# Single-residue variants of a minibinder against a Halomonadaceae cation transporter

A lone phenylalanine, set on a strand near two leucines, marked the binding site on the target, a cation transporter from Halomonadaceae. An 88-residue minibinder was modelled against this site. All structures and changes in binding described here were computed, and none was measured.

Target sequence: MKFDQFVRLARQSSIAELHIESHEGNVFVFRALTQDGEENVLEDSHGQPLRPHSLSDARERLIKAGGLEELPLYLVQQVPYDEMIGLEADQEAHKTPMTLHSGV

Starting binder sequence: GKIVTLKFTPNELEMLKLILGSFASKYGIKPILPYDPKTKTLTVDPEQFVADNISRAKNPSEKDIKIIRYITLILFRIILRRLKLEQQ

Initially, binder helix 1 (N11, E14, M15, L18) covered the region around target F28, L55, S56 and L75. Binder helix 3 (I67, Y70, I71, I74, I78, R81) ran from target A93 and H94 past Q77 to E24. Each variant carried one edit to the template, meaning the best design up to that point.

(1) Scoring E12W suggested much poorer binding, and the template was kept. In helix 1, E12 had only grazed target G25, and the tryptophan variant could not be placed reliably. A bulky ring may not fit beside this target loop, although so slight an original contact explained little.

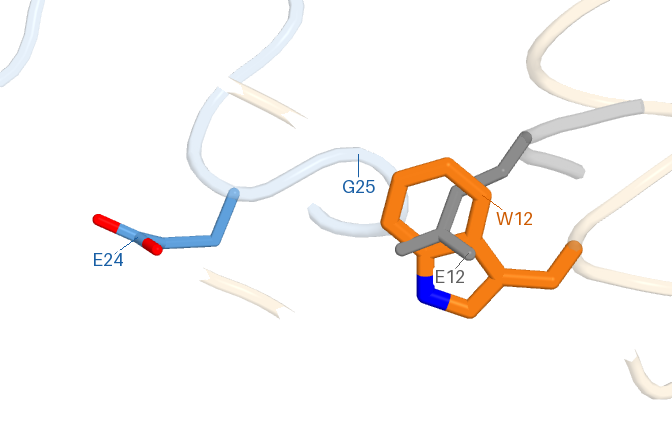
E12W laid onto the template's pose near target E24 and G25, with the old side chain gray, the new one orange and target residues blue. These views use one predicted model apiece and draw its polar contacts as dashes; the text follows the consensus of the predictions, so the two can differ.

(2) With I71V in place, the binder was predicted to bind far more loosely, and the edit was dropped. In helix 3, I71 had rested against target H94 while its backbone hydrogen-bonded to target Q77. The variant gave no dependable pose. Valine may have given up packing without offering any interaction in return.

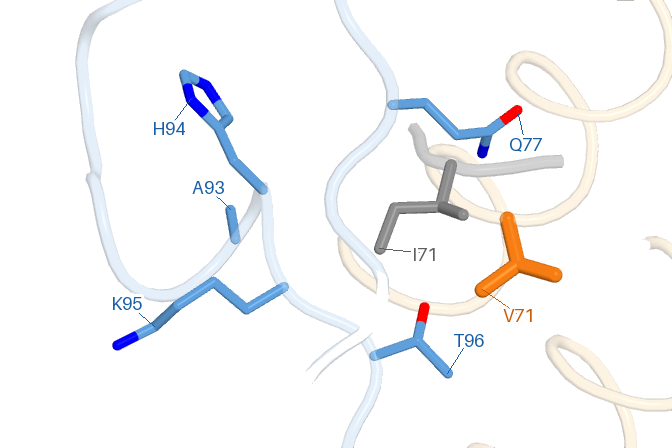
I71V laid onto the template's pose near target Q77, H94 and T96.

(3) The predicted effect of L18V on binding was a large improvement, and this variant became the template. In helix 1, L18 had touched target L75 and M98. Valine kept the first contact and exchanged the second for target L55 and V104. The shorter, branched side chain probably sat more snugly among these hydrophobic residues.

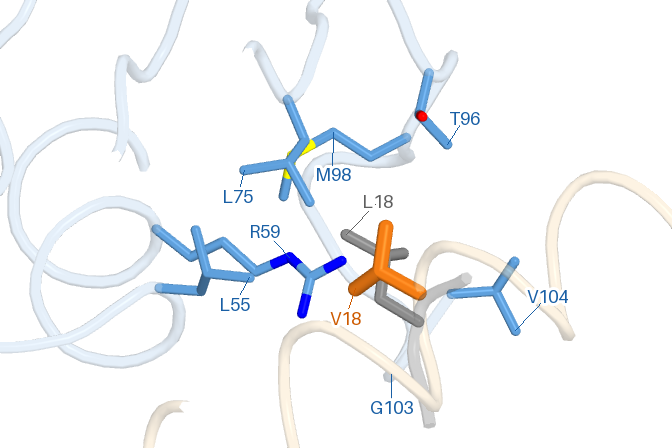
L18V among target L55, L75, M98 and V104.

(4) According to the model, I78R likely enhanced binding, and it was carried forward. In helix 3, I78 had simply lain against target E24. Arginine kept that contact, packed against target H23, and hydrogen-bonded to the target's S22 side chain and S22 and H23 backbone. Its long reach and several donor groups appeared to suit this strand. Elsewhere, binder N11 gained a hydrogen bond to target N26 and binder E14 a salt bridge to target R59, while helix 1 lost some packing.

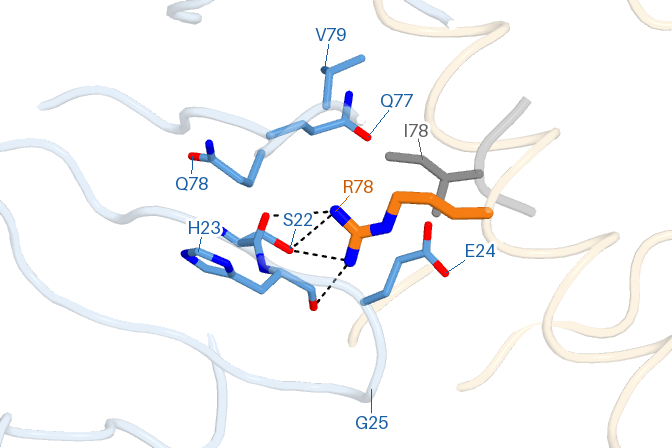
I78R beside target S22, H23 and E24.

(5) I74L, when placed in the template, left predicted binding about where it was and was not retained. Both isomers packed against target Q77 and V79 from helix 3, suggesting that the position of the branch mattered little here.

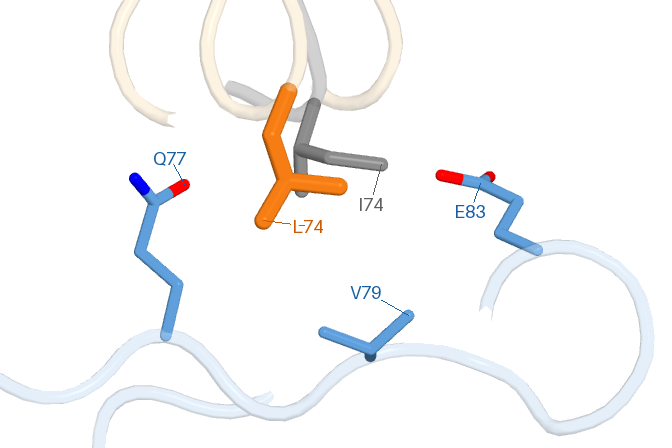
I74L beside target Q77 and V79.

(6) Scoring R81N suggested poorer binding, so arginine stayed. From helix 3, R81 had formed salt bridges with target E24 and E83, whereas the shorter, neutral asparagine made no lasting contact. Binder E14 also lost its salt bridge to target R59, and binder R78 its packing against target H23. The cost could have arisen locally or from these other changes.

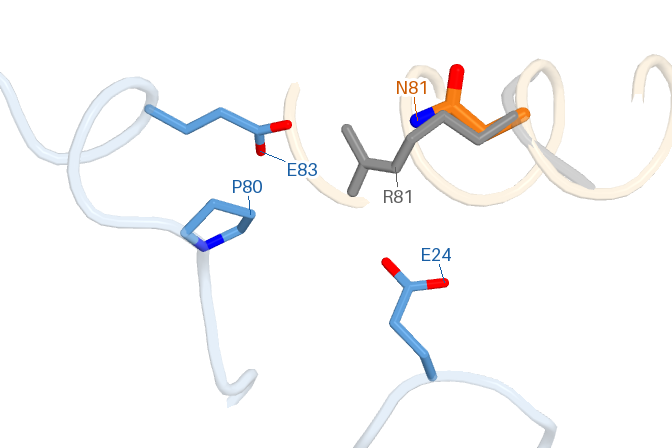
R81N near target E24 and E83.

(7) Once I19N was introduced, the binder was expected to bind far more loosely, and the edit was discarded. In helix 1, I19 had lightly brushed target L75, Q77 and T96. Asparagine hydrogen-bonded to the latter two, but binder N11 lost its bond to the target H53 backbone, and binder I67 shifted from target A93 to H94. The new bonds perhaps failed to repay the loss of a hydrophobic side chain and the accompanying rearrangement.

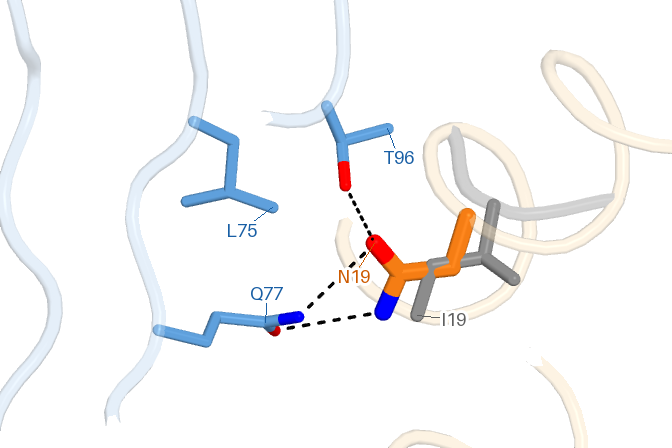
I19N beside target L75, Q77 and T96.

(8) The computed effect of E14W on binding was a large reduction, and the template stood. In helix 1, E14 had packed against target L55 and S56, hydrogen-bonded to that serine's backbone and side chain, and paired with target R59. No reliable pose emerged with tryptophan, whose uncharged ring presumably could not replace the carboxylate as a hydrogen-bond acceptor.

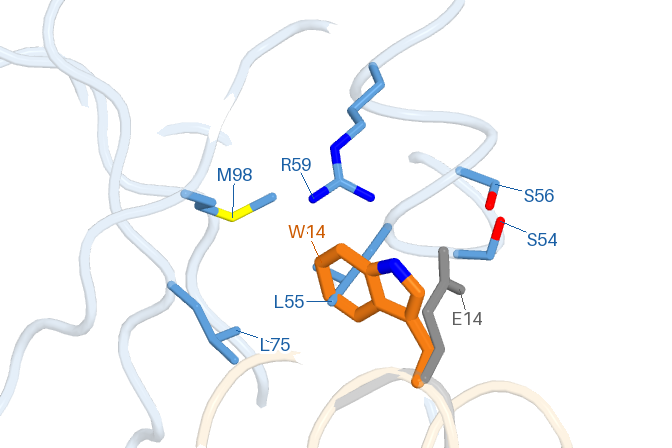
E14W laid onto the template's pose near target L55, S56 and R59.

(9) According to the model, G21E likely diminished binding greatly, and it was not kept. In helix 1, G21 had just reached target V104, and glutamate found no steady partner. Binder N11 lost its contacts with target N26, and binder E14 its salt bridge to target R59. Accommodating a larger side chain may have disturbed the seating of the helix.

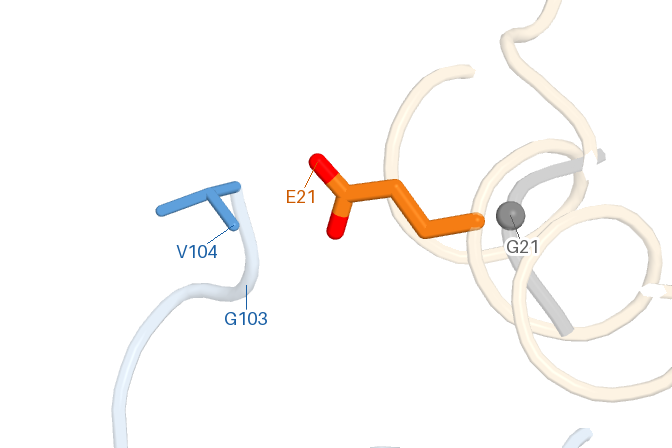
G21E near target G103 and V104.

(10) N11Y, when placed in the template, shifted predicted binding unfavorably and was set aside. In helix 1, N11 had hydrogen-bonded to target N26 and the target H53 backbone. Tyrosine preserved the packing against target N26, F28 and S54 but made neither bond, and binder E14 lost its salt bridge. The small amide's polar contacts seemed more valuable than added aromatic surface.

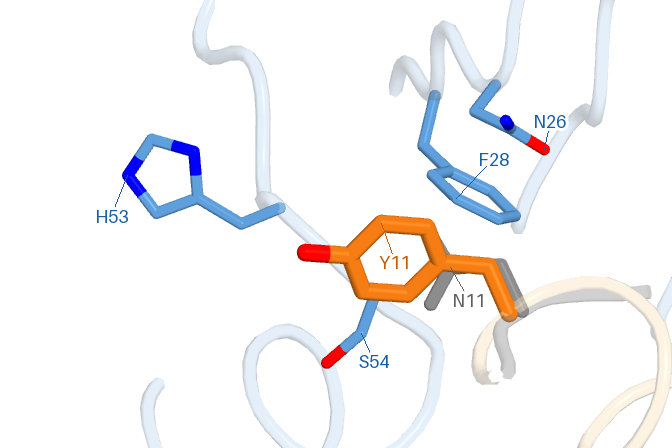
N11Y among target N26, F28, H53 and S54.

(11) Scoring R78K suggested much poorer binding, and arginine was retained. Lysine gave up the hydrogen bonds to target S22 and H23 and bonded to the target Q78 backbone instead. Because both residues are positive, the preference probably reflected arginine's flat guanidinium group, which can span neighboring acceptors.

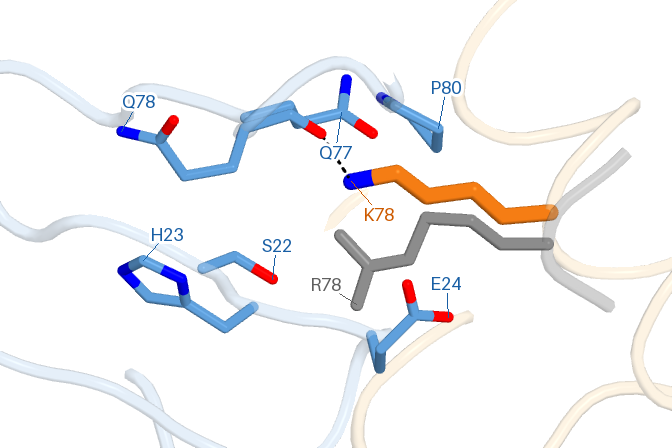
R78K near target S22, H23 and Q78.

(12) With G21L in place, the binder was predicted to bind far more loosely, so glycine remained. The faint contact with target V104 gave way to no stable one, leaving the size of the loss unexplained. Since charged and hydrophobic replacements both fared badly, limited room was a plausible cause.

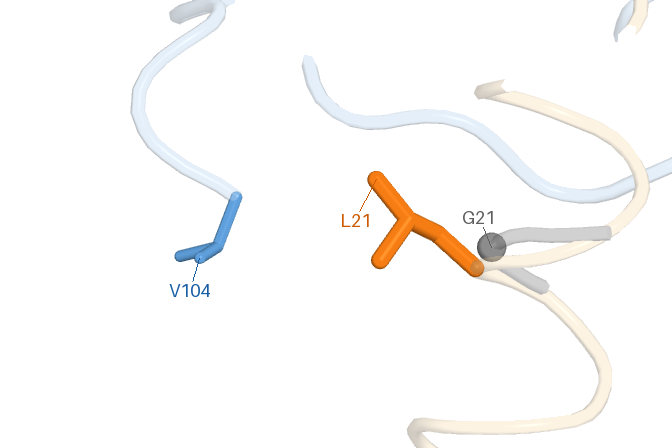
G21L near target V104.

(13) The predicted effect of I71N on binding was an improvement, and this variant became the template. Asparagine kept the hydrogen bond from its own backbone to target Q77 and added bonds to target T96 and the target A93 backbone. These polar partners, unavailable to the side chains of isoleucine or valine, may explain the preference. Binder S22 also gained a bond to the target P97 backbone, and binder K66 a salt bridge to target D90, while binder E14 lost its bridge to target R59.

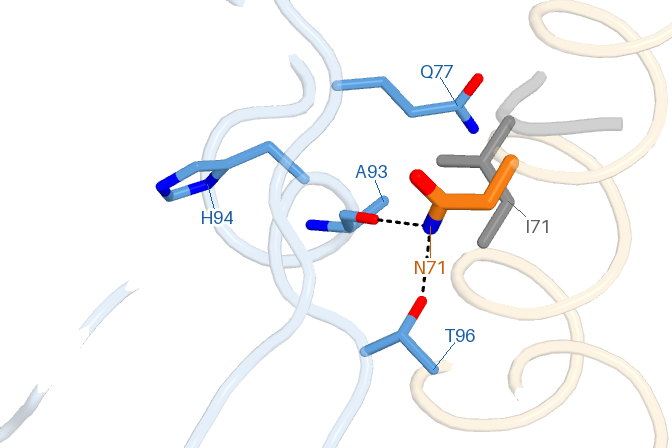
I71N among target Q77, A93, H94 and T96.

(14) According to the model, R81E likely had little effect on binding, and it was not adopted. The salt bridges to target E24 and E83 disappeared, and glutamate made no persistent contact. A new bridge between binder K63 and target E92 may have compensated, but the tolerance of charge reversal suggested that the original bridges were dispensable.

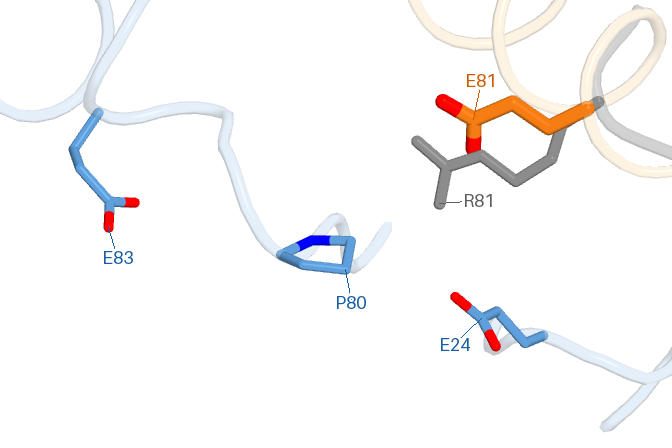
R81E near target E24 and E83.

(15) M15I, when placed in the template, left predicted binding essentially unchanged, and methionine stayed. From helix 1, isoleucine lost the contact with target S22 but still packed against target F28, L55 and L75. Either hydrophobic side chain apparently covered this patch adequately.

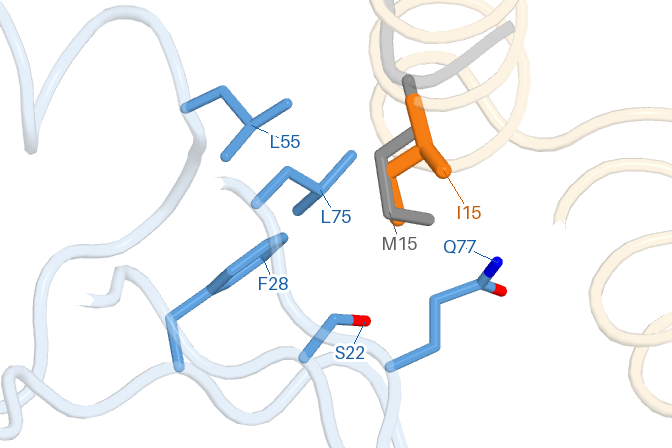
M15I among target S22, F28, L55 and L75.

(16) Scoring R81H suggested roughly unchanged binding, and the template was kept. Histidine only skimmed target E24 and formed neither of arginine's salt bridges. As with glutamate, their loss cost little, so it probably did not by itself explain the asparagine result, which came from an earlier template.

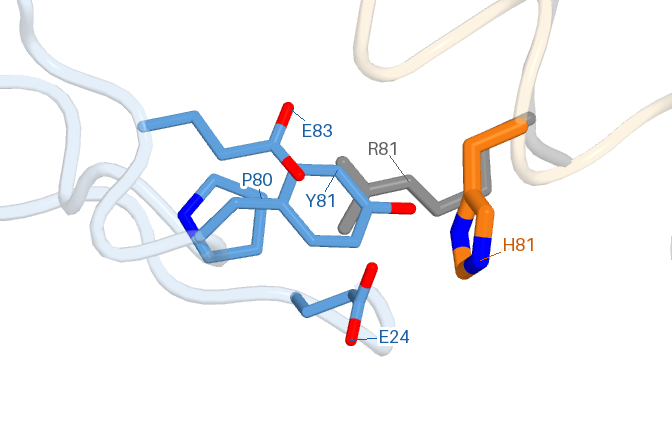
R81H near target E24, P80 and E83.

The best design was variant 13, which combined L18V, I78R and I71N. It was predicted to bind far better than the starting design, and its interface was modelled with confidence.

Final binder sequence: GKIVTLKFTPNELEMLKVILGSFASKYGIKPILPYDPKTKTLTVDPEQFVADNISRAKNPSEKDIKIIRYNTLILFRRILRRLKLEQQ

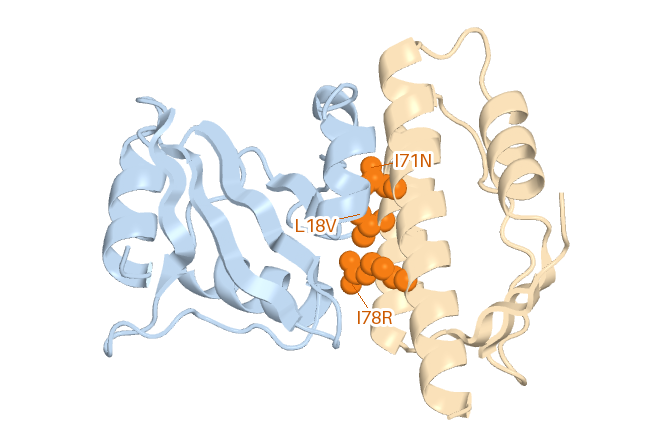
The final complex, with the target pale blue, the binder pale orange and the side chains from L18V, I71N and I78R as orange spheres.

On binder helix 1, the predictions favored hydrophobic cover of target F28, L55 and L75, with methionine or isoleucine at position 15 and compact valine at 18. Alongside these, they favored asparagine at 11, bonded to target N26 and H53, and glutamate at 14, bonded to target S56. They disfavored the large aromatics tried at binder positions 11, 12 and 14, asparagine in place of isoleucine at 19, and glutamate or leucine in place of glycine at 21.

On binder helix 3, the predictions favored side chains that hydrogen-bonded to both backbone and hydroxyl groups of the target: asparagine at 71 for target A93 and T96, and arginine at 78 for target S22 and H23. Valine at 71 and lysine at 78 were strongly disfavored, although both edits looked conservative. Binder position 74 accepted isoleucine or leucine, while 81 accepted arginine, glutamate or histidine but fared worse with asparagine.